# Mutating an antibody Fv against an ABM domain-containing protein

The target was an ABM domain-containing protein, and the binder was an antibody Fv, numbered here sequentially along each chain.

Target sequence: MILEVAVLDVIAGRTPQFEINFNMAKKLISSIEGFADLQLQRCLEQPNRYILLVNWDTLESHTTGFRQSAVYQEWKKLLHEFYNPFPVVQHYELINEA

Starting design: VH: EVQLVESGGGLVQPGGSLRLSCSASGFTFKSRAMHWVRQVPGKGLVWISFTSAGDYADAYADSVRGRFIISRDNAKNTLYLEMNNLRGEDTAVYYCARSATLSSDWGQGTLVTVSS VL: DIQLTQSPDSLAVSLGERATINCKSSQSLSNSNGKYLLLNWYQQRPGQPPRLLIHWNSKRASGVPDRFSGSGFGTDFTLTITSLQAEDVAIYYCQQYNFLKYTFGQGTKLEIK

Modelled complex:
Amino acid sequence: MILEVAVLDVIAGRTPQFEINFNMAKKLISSIEGFADLQLQRCLEQPNRYILLVNWDTLESHTTGFRQSAVYQEWKKLLHEFYNPFPVVQHYELINEA
Amino acid sequence: EVQLVESGGGLVQPGGSLRLSCSASGFTFKSRAMHWVRQVPGKGLVWISFTSAGDYADAYADSVRGRFIISRDNAKNTLYLEMNNLRGEDTAVYYCARSATLSSDWGQGTLVTVSS
Amino acid sequence: DIQLTQSPDSLAVSLGERATINCKSSQSLSNSNGKYLLLNWYQQRPGQPPRLLIHWNSKRASGVPDRFSGSGFGTDFTLTITSLQAEDVAIYYCQQYNFLKYTFGQGTKLEIK
Repeated sequence: MILEVAVLDVIAGRTPQFEINFNMAKKLISSIEGFADLQLQRCLEQPNRYILLVNWDTLESHTTGFRQSAVYQEWKKLLHEFYNPFPVVQHYELINEA
Repeated sequence: EVQLVESGGGLVQPGGSLRLSCSASGFTFKSRAMHWVRQVPGKGLVWISFTSAGDYADAYADSVRGRFIISRDNAKNTLYLEMNNLRGEDTAVYYCARSATLSSDWGQGTLVTVSS
Repeated sequence: DIQLTQSPDSLAVSLGERATINCKSSQSLSNSNGKYLLLNWYQQRPGQPPRLLIHWNSKRASGVPDRFSGSGFGTDFTLTITSLQAEDVAIYYCQQYNFLKYTFGQGTKLEIK
């Protein structure tokens, strides 16, 4: 299990439409083989900032299976217009949990 | 170990209905996309339906759209296929399947026979 | 929907020899990066459910021996089995998906000559 993490900075005034579009986009990413779950969390201190957390079977499930799919093109159409700047995406492996 | 066990197949008349079940174990069921695939004995595989992890999206082959309903109960680790207005061409072995990156798991199938 | 056509419908190959199975799609299976990742291969031995052999055109599934390989470009895809063994007697299917829709080829029966 690999965790994808992206901090999303949404253009001011666009967050209501971003959240609407995200509800459609989550159906797209959930169709990809190796997708396990996701969370979208809003930053309380910076109301235009979100964190996206996605669990994948493997790194390649995200970087190959999703990113190189036709589904990813539809994901971009729904979400990429809202980002400023575009997020840095990083992947984490579980080391410890309580 | 992953186990998928289909049930609910049988003999039914044209126009009738059946509900198939697939009991799943050995993995986190709610975090997996699930499929129904059928095979007429001696013939090829035909994909029928898909439901996403978390039950967010469903899809159907055109041949069954409007007649078949896929659903899942994540609390019971069970996948369902409600089949309505059955026809002779729906006669097949029905498999439930889990796909994951670089792996897939299939049940042994349950036979549905649609005959007068 | 995308249609997949396999060739040949059946073939017989001697033990230890090479078998080649082709799959042709009605539309290109490339993604936006020109990669051909929308195609899988399945094996179905007699009396058994199908098993995934090849994922993303060329990646072997877990536990699949090195003698199985996949490749393809545009609309034309190939499963190659080298050093054929008795347990390779099966029907082989190509399979594709495009956003929540899946299609199988008609199957190719492989027998030992």

Every structure and binding outcome here is a prediction from modelling, not a measurement.

The starting heavy chain lay along target Ser30 to Ala36, where a helix runs through a loop into a strand. Heavy-chain Arg32 and Thr101 also reached target Asp57. The light chain mainly covered the helical surface from target Glu60 to Gln73. Each design was built on and compared with the baseline, the best design up to that point.

## Design 1: heavy-chain Tyr56→Arg + light-chain Asn40→Gly

Tyr56, in CDR-H2, packed against target Ser30, while Asn40, in CDR-L1, only grazed target Glu33. The variant was predicted to be a severely compromised binder and was dropped. It had no reliable pose. Arginine may sit poorly near target Lys27, or glycine may loosen CDR-L1.

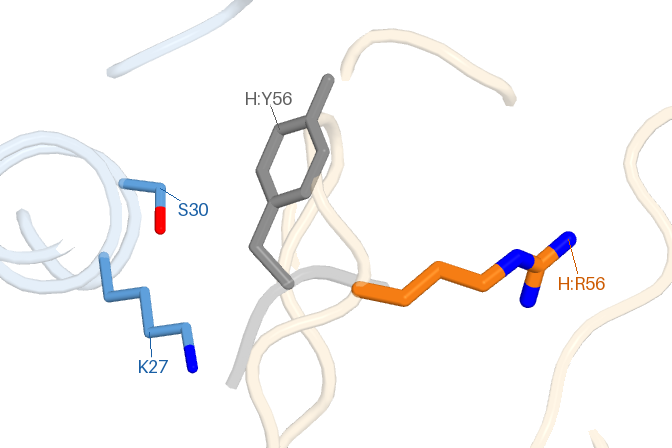
Heavy-chain Tyr56→Arg near target Lys27 and Ser30, with the old side chain gray, the new one orange and target residues blue. Dashes in these pictures mark polar contacts in a single prediction; the text counts only contacts that most of the models share.

## Design 2: light-chain Leu37→Gln + Phe99→Val

Leu37, in CDR-L1, rested on target Thr64 and Gln68, and Phe99, in CDR-L3, on target Leu28 and Val71. The prediction was a large regression from the baseline. No dependable placement emerged. One mutation added polarity and the other removed bulk, so I suspect lost hydrophobic packing.

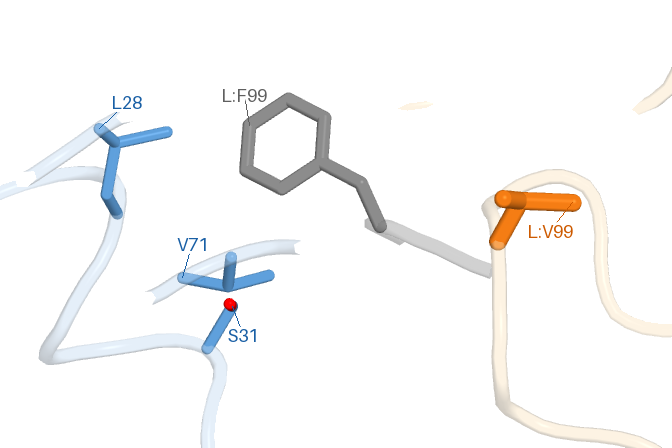
Light-chain Phe99→Val, laid onto the earlier pose, with target Leu28, Ser31 and Val71.

## Design 3: light-chain Asn40→Leu

Asn40 made only glancing contact with target Glu33. Once leucine was in the sequence, predicted affinity was lower. The pose became uncertain, and so slight a contact hardly explains that. Asparagine may support the local structure, which would also fit the earlier glycine variant.

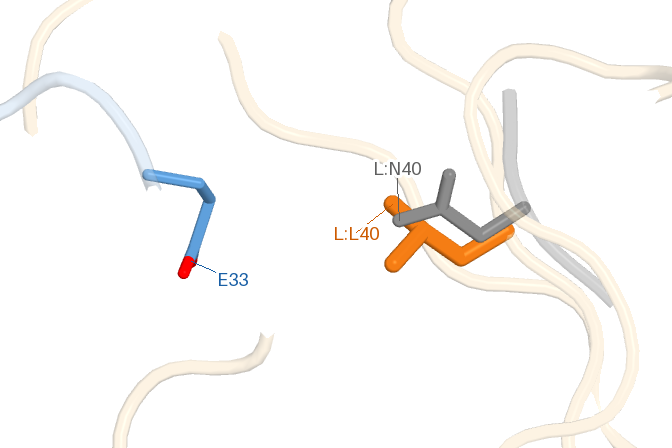
Light-chain Asn40→Leu beside target Glu33.

## Design 4: heavy-chain Arg32→Asn + light-chain Leu100→His

Arg32, in CDR-H1, formed a salt bridge with target Asp57, and Leu100, in CDR-L3, leaned on target Ser31. Under these mutations, modelled binding was far worse. The complex could not be placed with confidence. A smaller residue at 32 or a more polar one at 100 could be responsible.

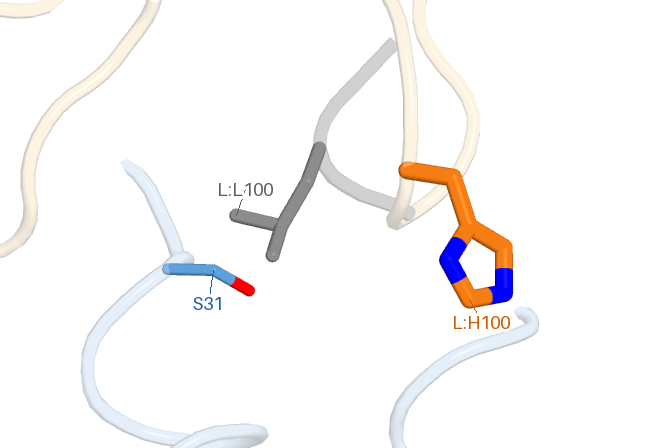
Light-chain Leu100→His, laid onto the earlier pose, beside target Ser31.

## Design 5: heavy-chain Ser52→Phe

Ser52, in CDR-H2, sat against target Ser30. The phenylalanine variant behaved in the model as a much poorer binder. With no trustworthy pose, I can only infer that the ring was too large for a spot so close to the target helix.

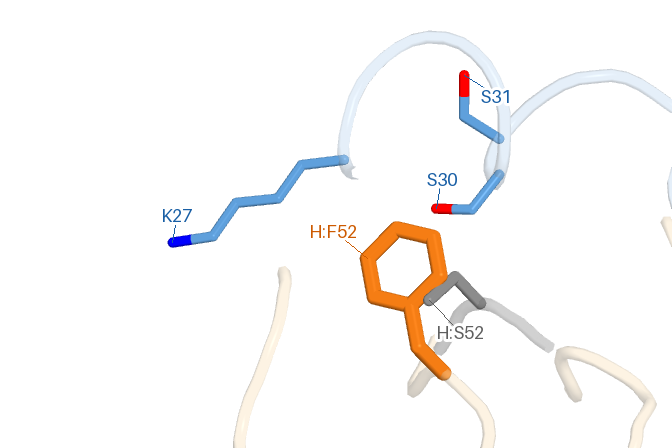
Heavy-chain Ser52→Phe, laid onto the earlier pose, with target Lys27, Ser30 and Ser31.

## Design 6: light-chain Tyr97→His

Tyr97, in CDR-L3, had no persistent contact with the target. Histidine was predicted to be a step back from the baseline. The pose was no longer well defined. Direct contacts do not explain this, though the tyrosine may brace neighbouring loops.

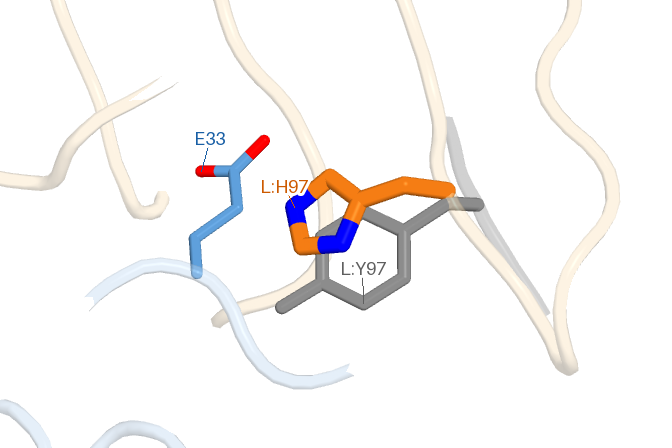
Light-chain Tyr97→His near target Glu33.

## Design 7: heavy-chain Thr101→Leu

Thr101, in CDR-H3, hydrogen-bonded to target Ser61 and, through its own backbone, to target Asp57. With leucine in place, expected affinity fell sharply. No convincing pose remained. Leucine probably crowded this polar site while offering nothing to its hydrogen-bonding groups.

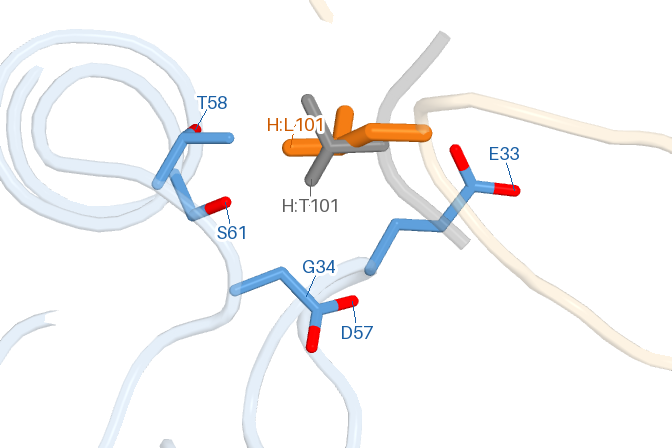
Heavy-chain Thr101→Leu among target Glu33, Gly34, Asp57, Thr58 and Ser61.

## Design 8: heavy-chain Ser31→Arg + light-chain Lys35→Asn

Heavy-chain Ser31, in CDR-H1, touched target Ala36, and light-chain Lys35, in CDR-L1, lay against target Gln68. Under this pair, predicted binding was better, and the design became the baseline.

Arg31 kept the Ala36 contact and added a salt bridge to target Asp37, while Asn35 only brushed Gln68. A long, positive side chain suits that acidic strand and offers a plausible explanation, although neither mutation was tried alone.

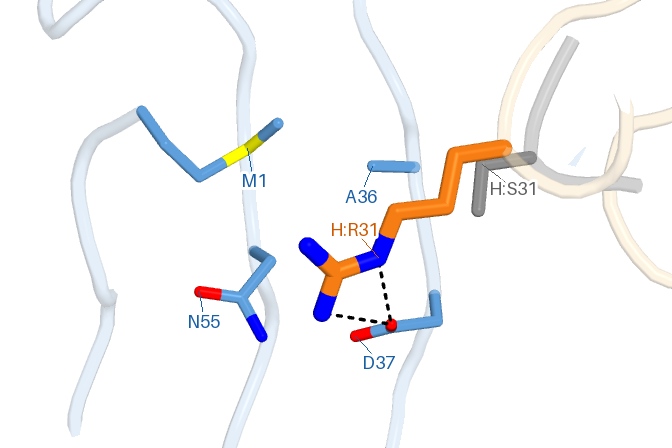
Heavy-chain Ser31→Arg with target Met1, Ala36, Asp37 and Asn55.

## Design 9: heavy-chain Phe50→Tyr + light-chain Trp56→Asn

Phe50, in CDR-H2, packed against target Ser31, and Trp56, in CDR-L2, spread across target Glu60, Ser61, Thr64 and Gly65. The variant was modelled as a weaker binder and was set aside.

Tyr50 scarcely reached Ser31, and Asn56 made no lasting contact. Heavy-chain Ser99 also let go of target Glu33, although heavy-chain Ala100 gained a backbone hydrogen bond there. Glycine leaves room on a helix for a flat ring, so losing the tryptophan was probably costly, but the tyrosine may share the blame.

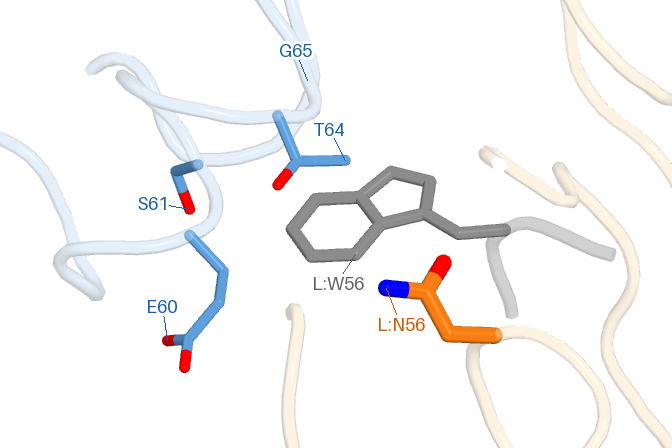
Light-chain Trp56→Asn over target Glu60, Ser61, Thr64 and Gly65.

## Design 10: heavy-chain Gly54→Gln + Tyr56→Leu

In CDR-H2, Gly54 had no regular target contact, while Tyr56 now rested on target Ser30 and Phe35. The pair was a predicted improvement and was carried forward as the baseline.

Gln54 hydrogen-bonded to the backbone of target Ala36 and packed against Asp37, and Leu56 kept the tyrosine's contacts. Elsewhere, heavy-chain Ser52 gained a hydrogen bond to target Ser30, light-chain Lys59 paired with target Glu60, and light-chain Leu37 left target Thr64. The added reach to the strand seemed the likeliest benefit.

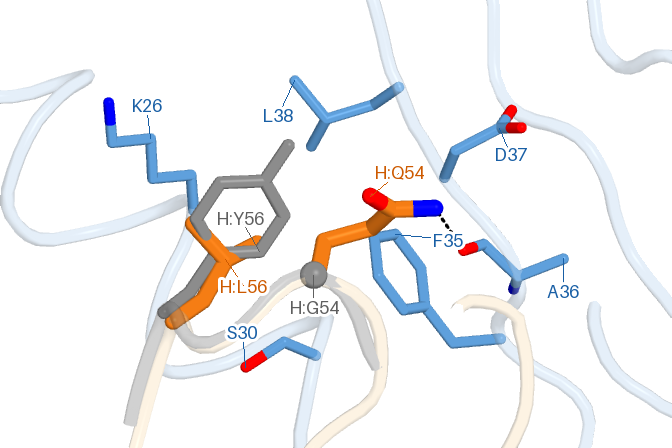
Heavy-chain Gly54→Gln + Tyr56→Leu with target Lys26, Ser30, Phe35, Ala36, Asp37 and Leu38.

## Design 11: heavy-chain Gln54→Gly

This reversion removed the side chain touching target Ala36 and Asp37, leaving Leu56 in place. With glycine restored, computed affinity was lower. Position 54 lost its hold on the strand, and heavy-chain Thr101 traded its hydrogen bonds to target Asp57 and Ser61 for one to the Gly34 backbone. This isolated Gln54 as a contributor, and it stayed.

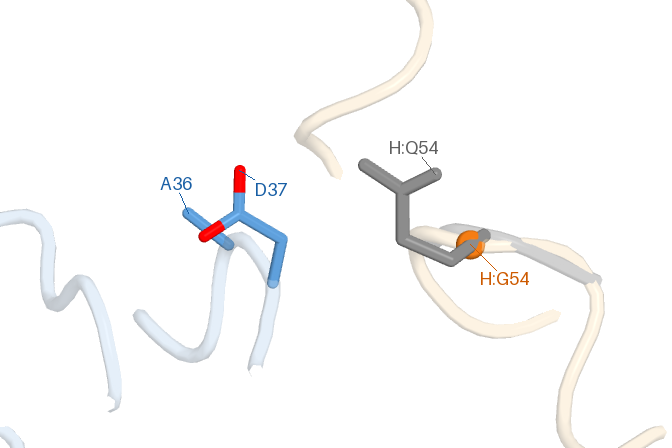
Heavy-chain Gln54→Gly beside target Ala36 and Asp37.

## Design 12: heavy-chain Gln54→Met

Gln54 offered both a hydrogen bond to target Ala36 and packing against Asp37. Under methionine, predicted binding was essentially unaffected, so the baseline stood. Met54 kept only the packing, and the bridge from light-chain Lys59 to target Glu60 disappeared. Read alongside glycine, this suggests that a side chain long enough to cover the strand mattered more than the hydrogen bond.

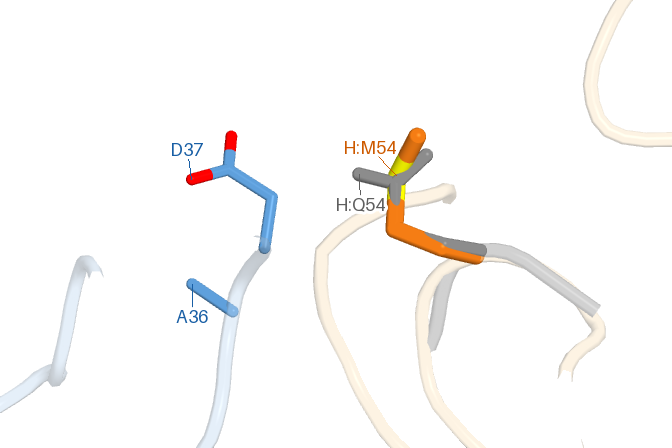
Heavy-chain Gln54→Met beside target Ala36 and Asp37.

## Design 13: heavy-chain Thr101→Ala + light-chain Leu100→Phe

Thr101 bonded to target Asp57 and Ser61 and touched Thr58, while Leu100 lay on target Ser31. The variant was predicted to bind about as well as the baseline and was not adopted.

Ala101 retained just the backbone bond to Asp57, and heavy-chain Ser52 lost its bond to target Ser30. Phe100 extended its packing to target Lys27 and Leu28. Either the threonine hydroxyl was dispensable or the larger ring made up for it.

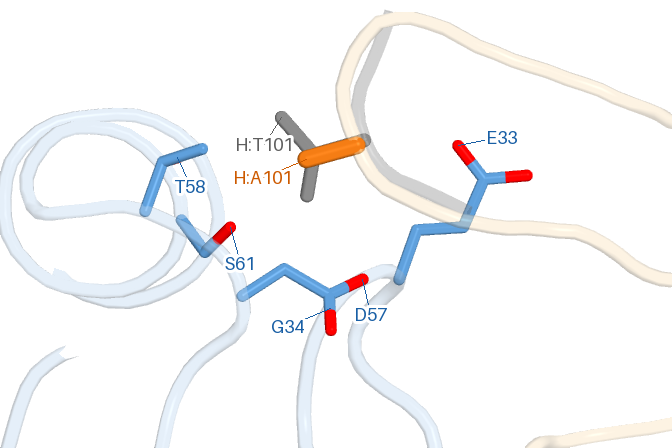
Heavy-chain Thr101→Ala among target Glu33, Gly34, Asp57, Thr58 and Ser61.

## Design 14: heavy-chain Leu56→Phe + light-chain Tyr36→Gln

Leu56 contacted target Ser30 and Phe35, and Tyr36, in CDR-L1, contacted target Ser69. The model ranked the pair as a regression from the baseline.

Phe56 kept the same partners, whereas Gln36 left Ser69 and merely skimmed target Gln68. Light-chain Tyr97 picked up target Ile32. Since an aromatic residue had served at heavy-chain 56 before, I lean toward the lost Tyr36 ring as the cause, without being able to separate the two.

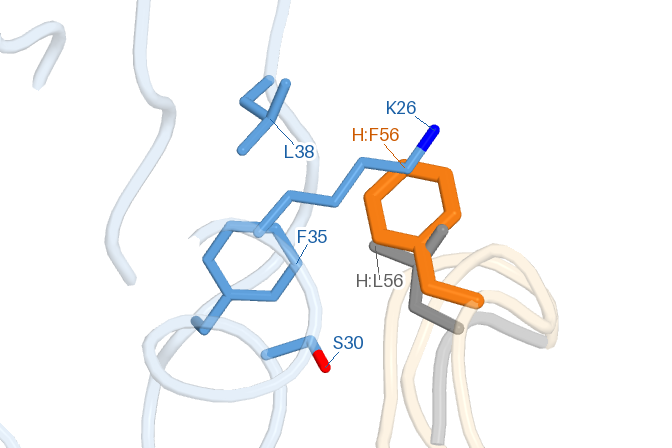
Heavy-chain Leu56→Phe with target Lys26, Ser30, Phe35 and Leu38.

## Design 15: heavy-chain Thr101→Val + light-chain Leu37→Ala

Thr101 engaged target Asp57, Thr58 and Ser61, while Leu37 no longer touched the target consistently. Once both mutations were in, expected affinity dropped.

Val101 packed against target Glu33 and lost even the backbone bond that alanine had preserved. Ala37 stayed out of contact, but light-chain Tyr36 shifted from target Ser69 to Thr64, and light-chain Asn31 engaged target Gln68. Like leucine, valine may have put too much nonpolar bulk in a polar site, though Ala37 could also have unsettled CDR-L1.

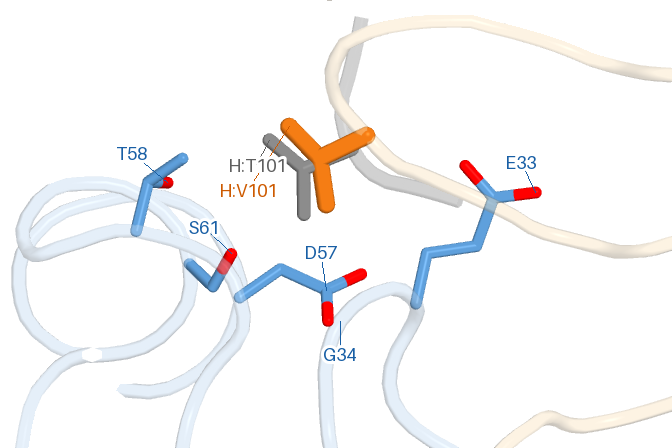
Heavy-chain Thr101→Val among target Glu33, Gly34, Asp57, Thr58 and Ser61.

## Design 16: heavy-chain Ala33→Lys

Ala33, in CDR-H1, made no sustained contact with the target. Under lysine, modelled binding was better, and this became the baseline.

Lys33 hydrogen-bonded to the backbone of target Ser31. Carbonyls at the end of a helix welcome a positive donor, and nearby target Glu33 may have added attraction, although no salt bridge appeared. Among the other shifts, heavy-chain Leu56 moved from target Phe35 to Lys27, light-chain Asn31 bonded to target Gln68, and light-chain Tyr36 left target Ser69.

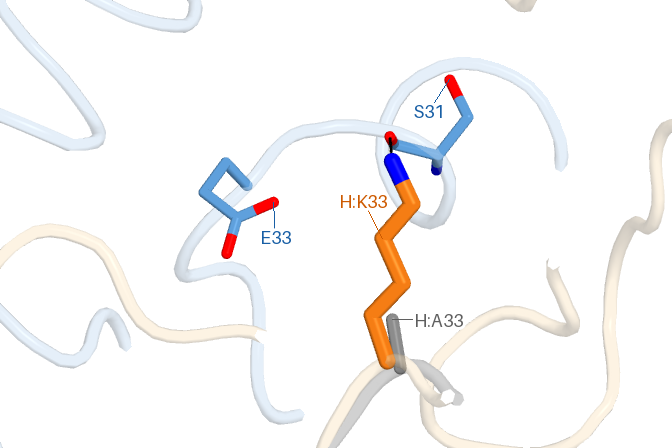
Heavy-chain Ala33→Lys with target Ser31 and Glu33.

## Design 17: heavy-chain Arg32→Tyr

Arg32 still formed its salt bridge with target Asp57. The tyrosine variant was predicted to be roughly equivalent to the baseline, so arginine stayed.

Tyr32 only grazed target Met1, and light-chain Ser32 lost contacts with target Gln68 and Gln73. The salt bridge thus appeared dispensable in this background, which makes its loss a doubtful explanation for design 4.

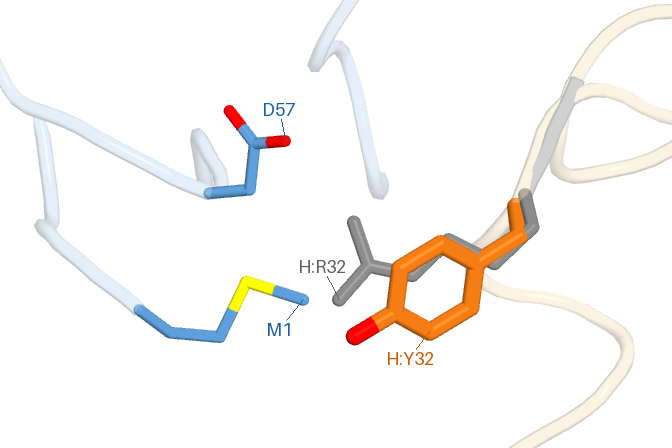
Heavy-chain Arg32→Tyr with target Met1 and Asp57.

## What the target wants from a binder

Design 16 was the best overall, with a confidently modelled interface and far better predicted binding than the start. It carried heavy-chain Ser31→Arg + Ala33→Lys + Gly54→Gln + Tyr56→Leu and light-chain Lys35→Asn, whose asparagine now hydrogen-bonded to target Gln68.

Final design: VH: EVQLVESGGGLVQPGGSLRLSCSASGFTFKRRKMHWVRQVPGKGLVWISFTSAQDLADAYADSVRGRFIISRDNAKNTLYLEMNNLRGEDTAVYYCARSATLSSDWGQGTLVTVSS VL: DIQLTQSPDSLAVSLGERATINCKSSQSLSNSNGNYLLLNWYQQRPGQPPRLLIHWNSKRASGVPDRFSGSGFGTDFTLTITSLQAEDVAIYYCQQYNFLKYTFGQGTKLEIK

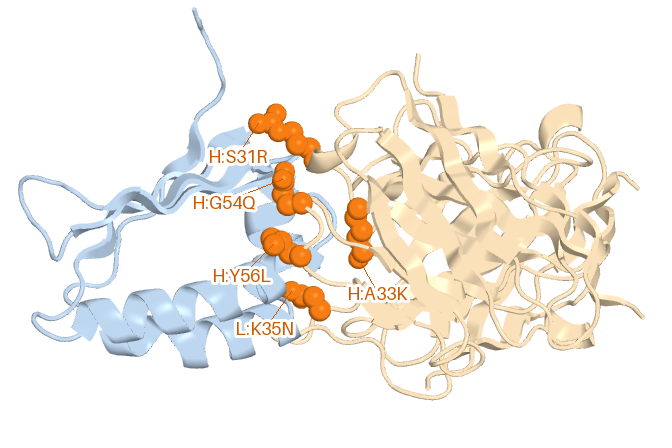
The final complex, with the target pale blue, the binder pale orange and side chains that differ from the start as orange spheres.

On the heavy chain, the predictions favor lysine at 33 to reach the target Ser31 backbone, and a long side chain, glutamine or methionine, at 54 to cover target Asp37. They also support arginine at 31 facing that aspartate, though it arrived with a partner mutation. Position 52 appears to need a small residue against target Ser30, and 101 a compact one that preserves the backbone bond to target Asp57. Leucine served at 56, and 32 accepted arginine or tyrosine.

On the light chain, the evidence comes mostly from paired mutations. It favors keeping Trp56 over target Thr64 and Gly65, Phe99 against target Val71, and leucine or phenylalanine at 100 by target Ser31. Polar CDR-L1 residues complete the modelled interface around target Gln68.

The predictions argue against nonpolar bulk at heavy-chain 52 or 101 and against shrinking the light chain's aromatic contacts. They also discourage replacing light-chain Asn40 or Tyr97, which seemed to matter despite making little contact with the target.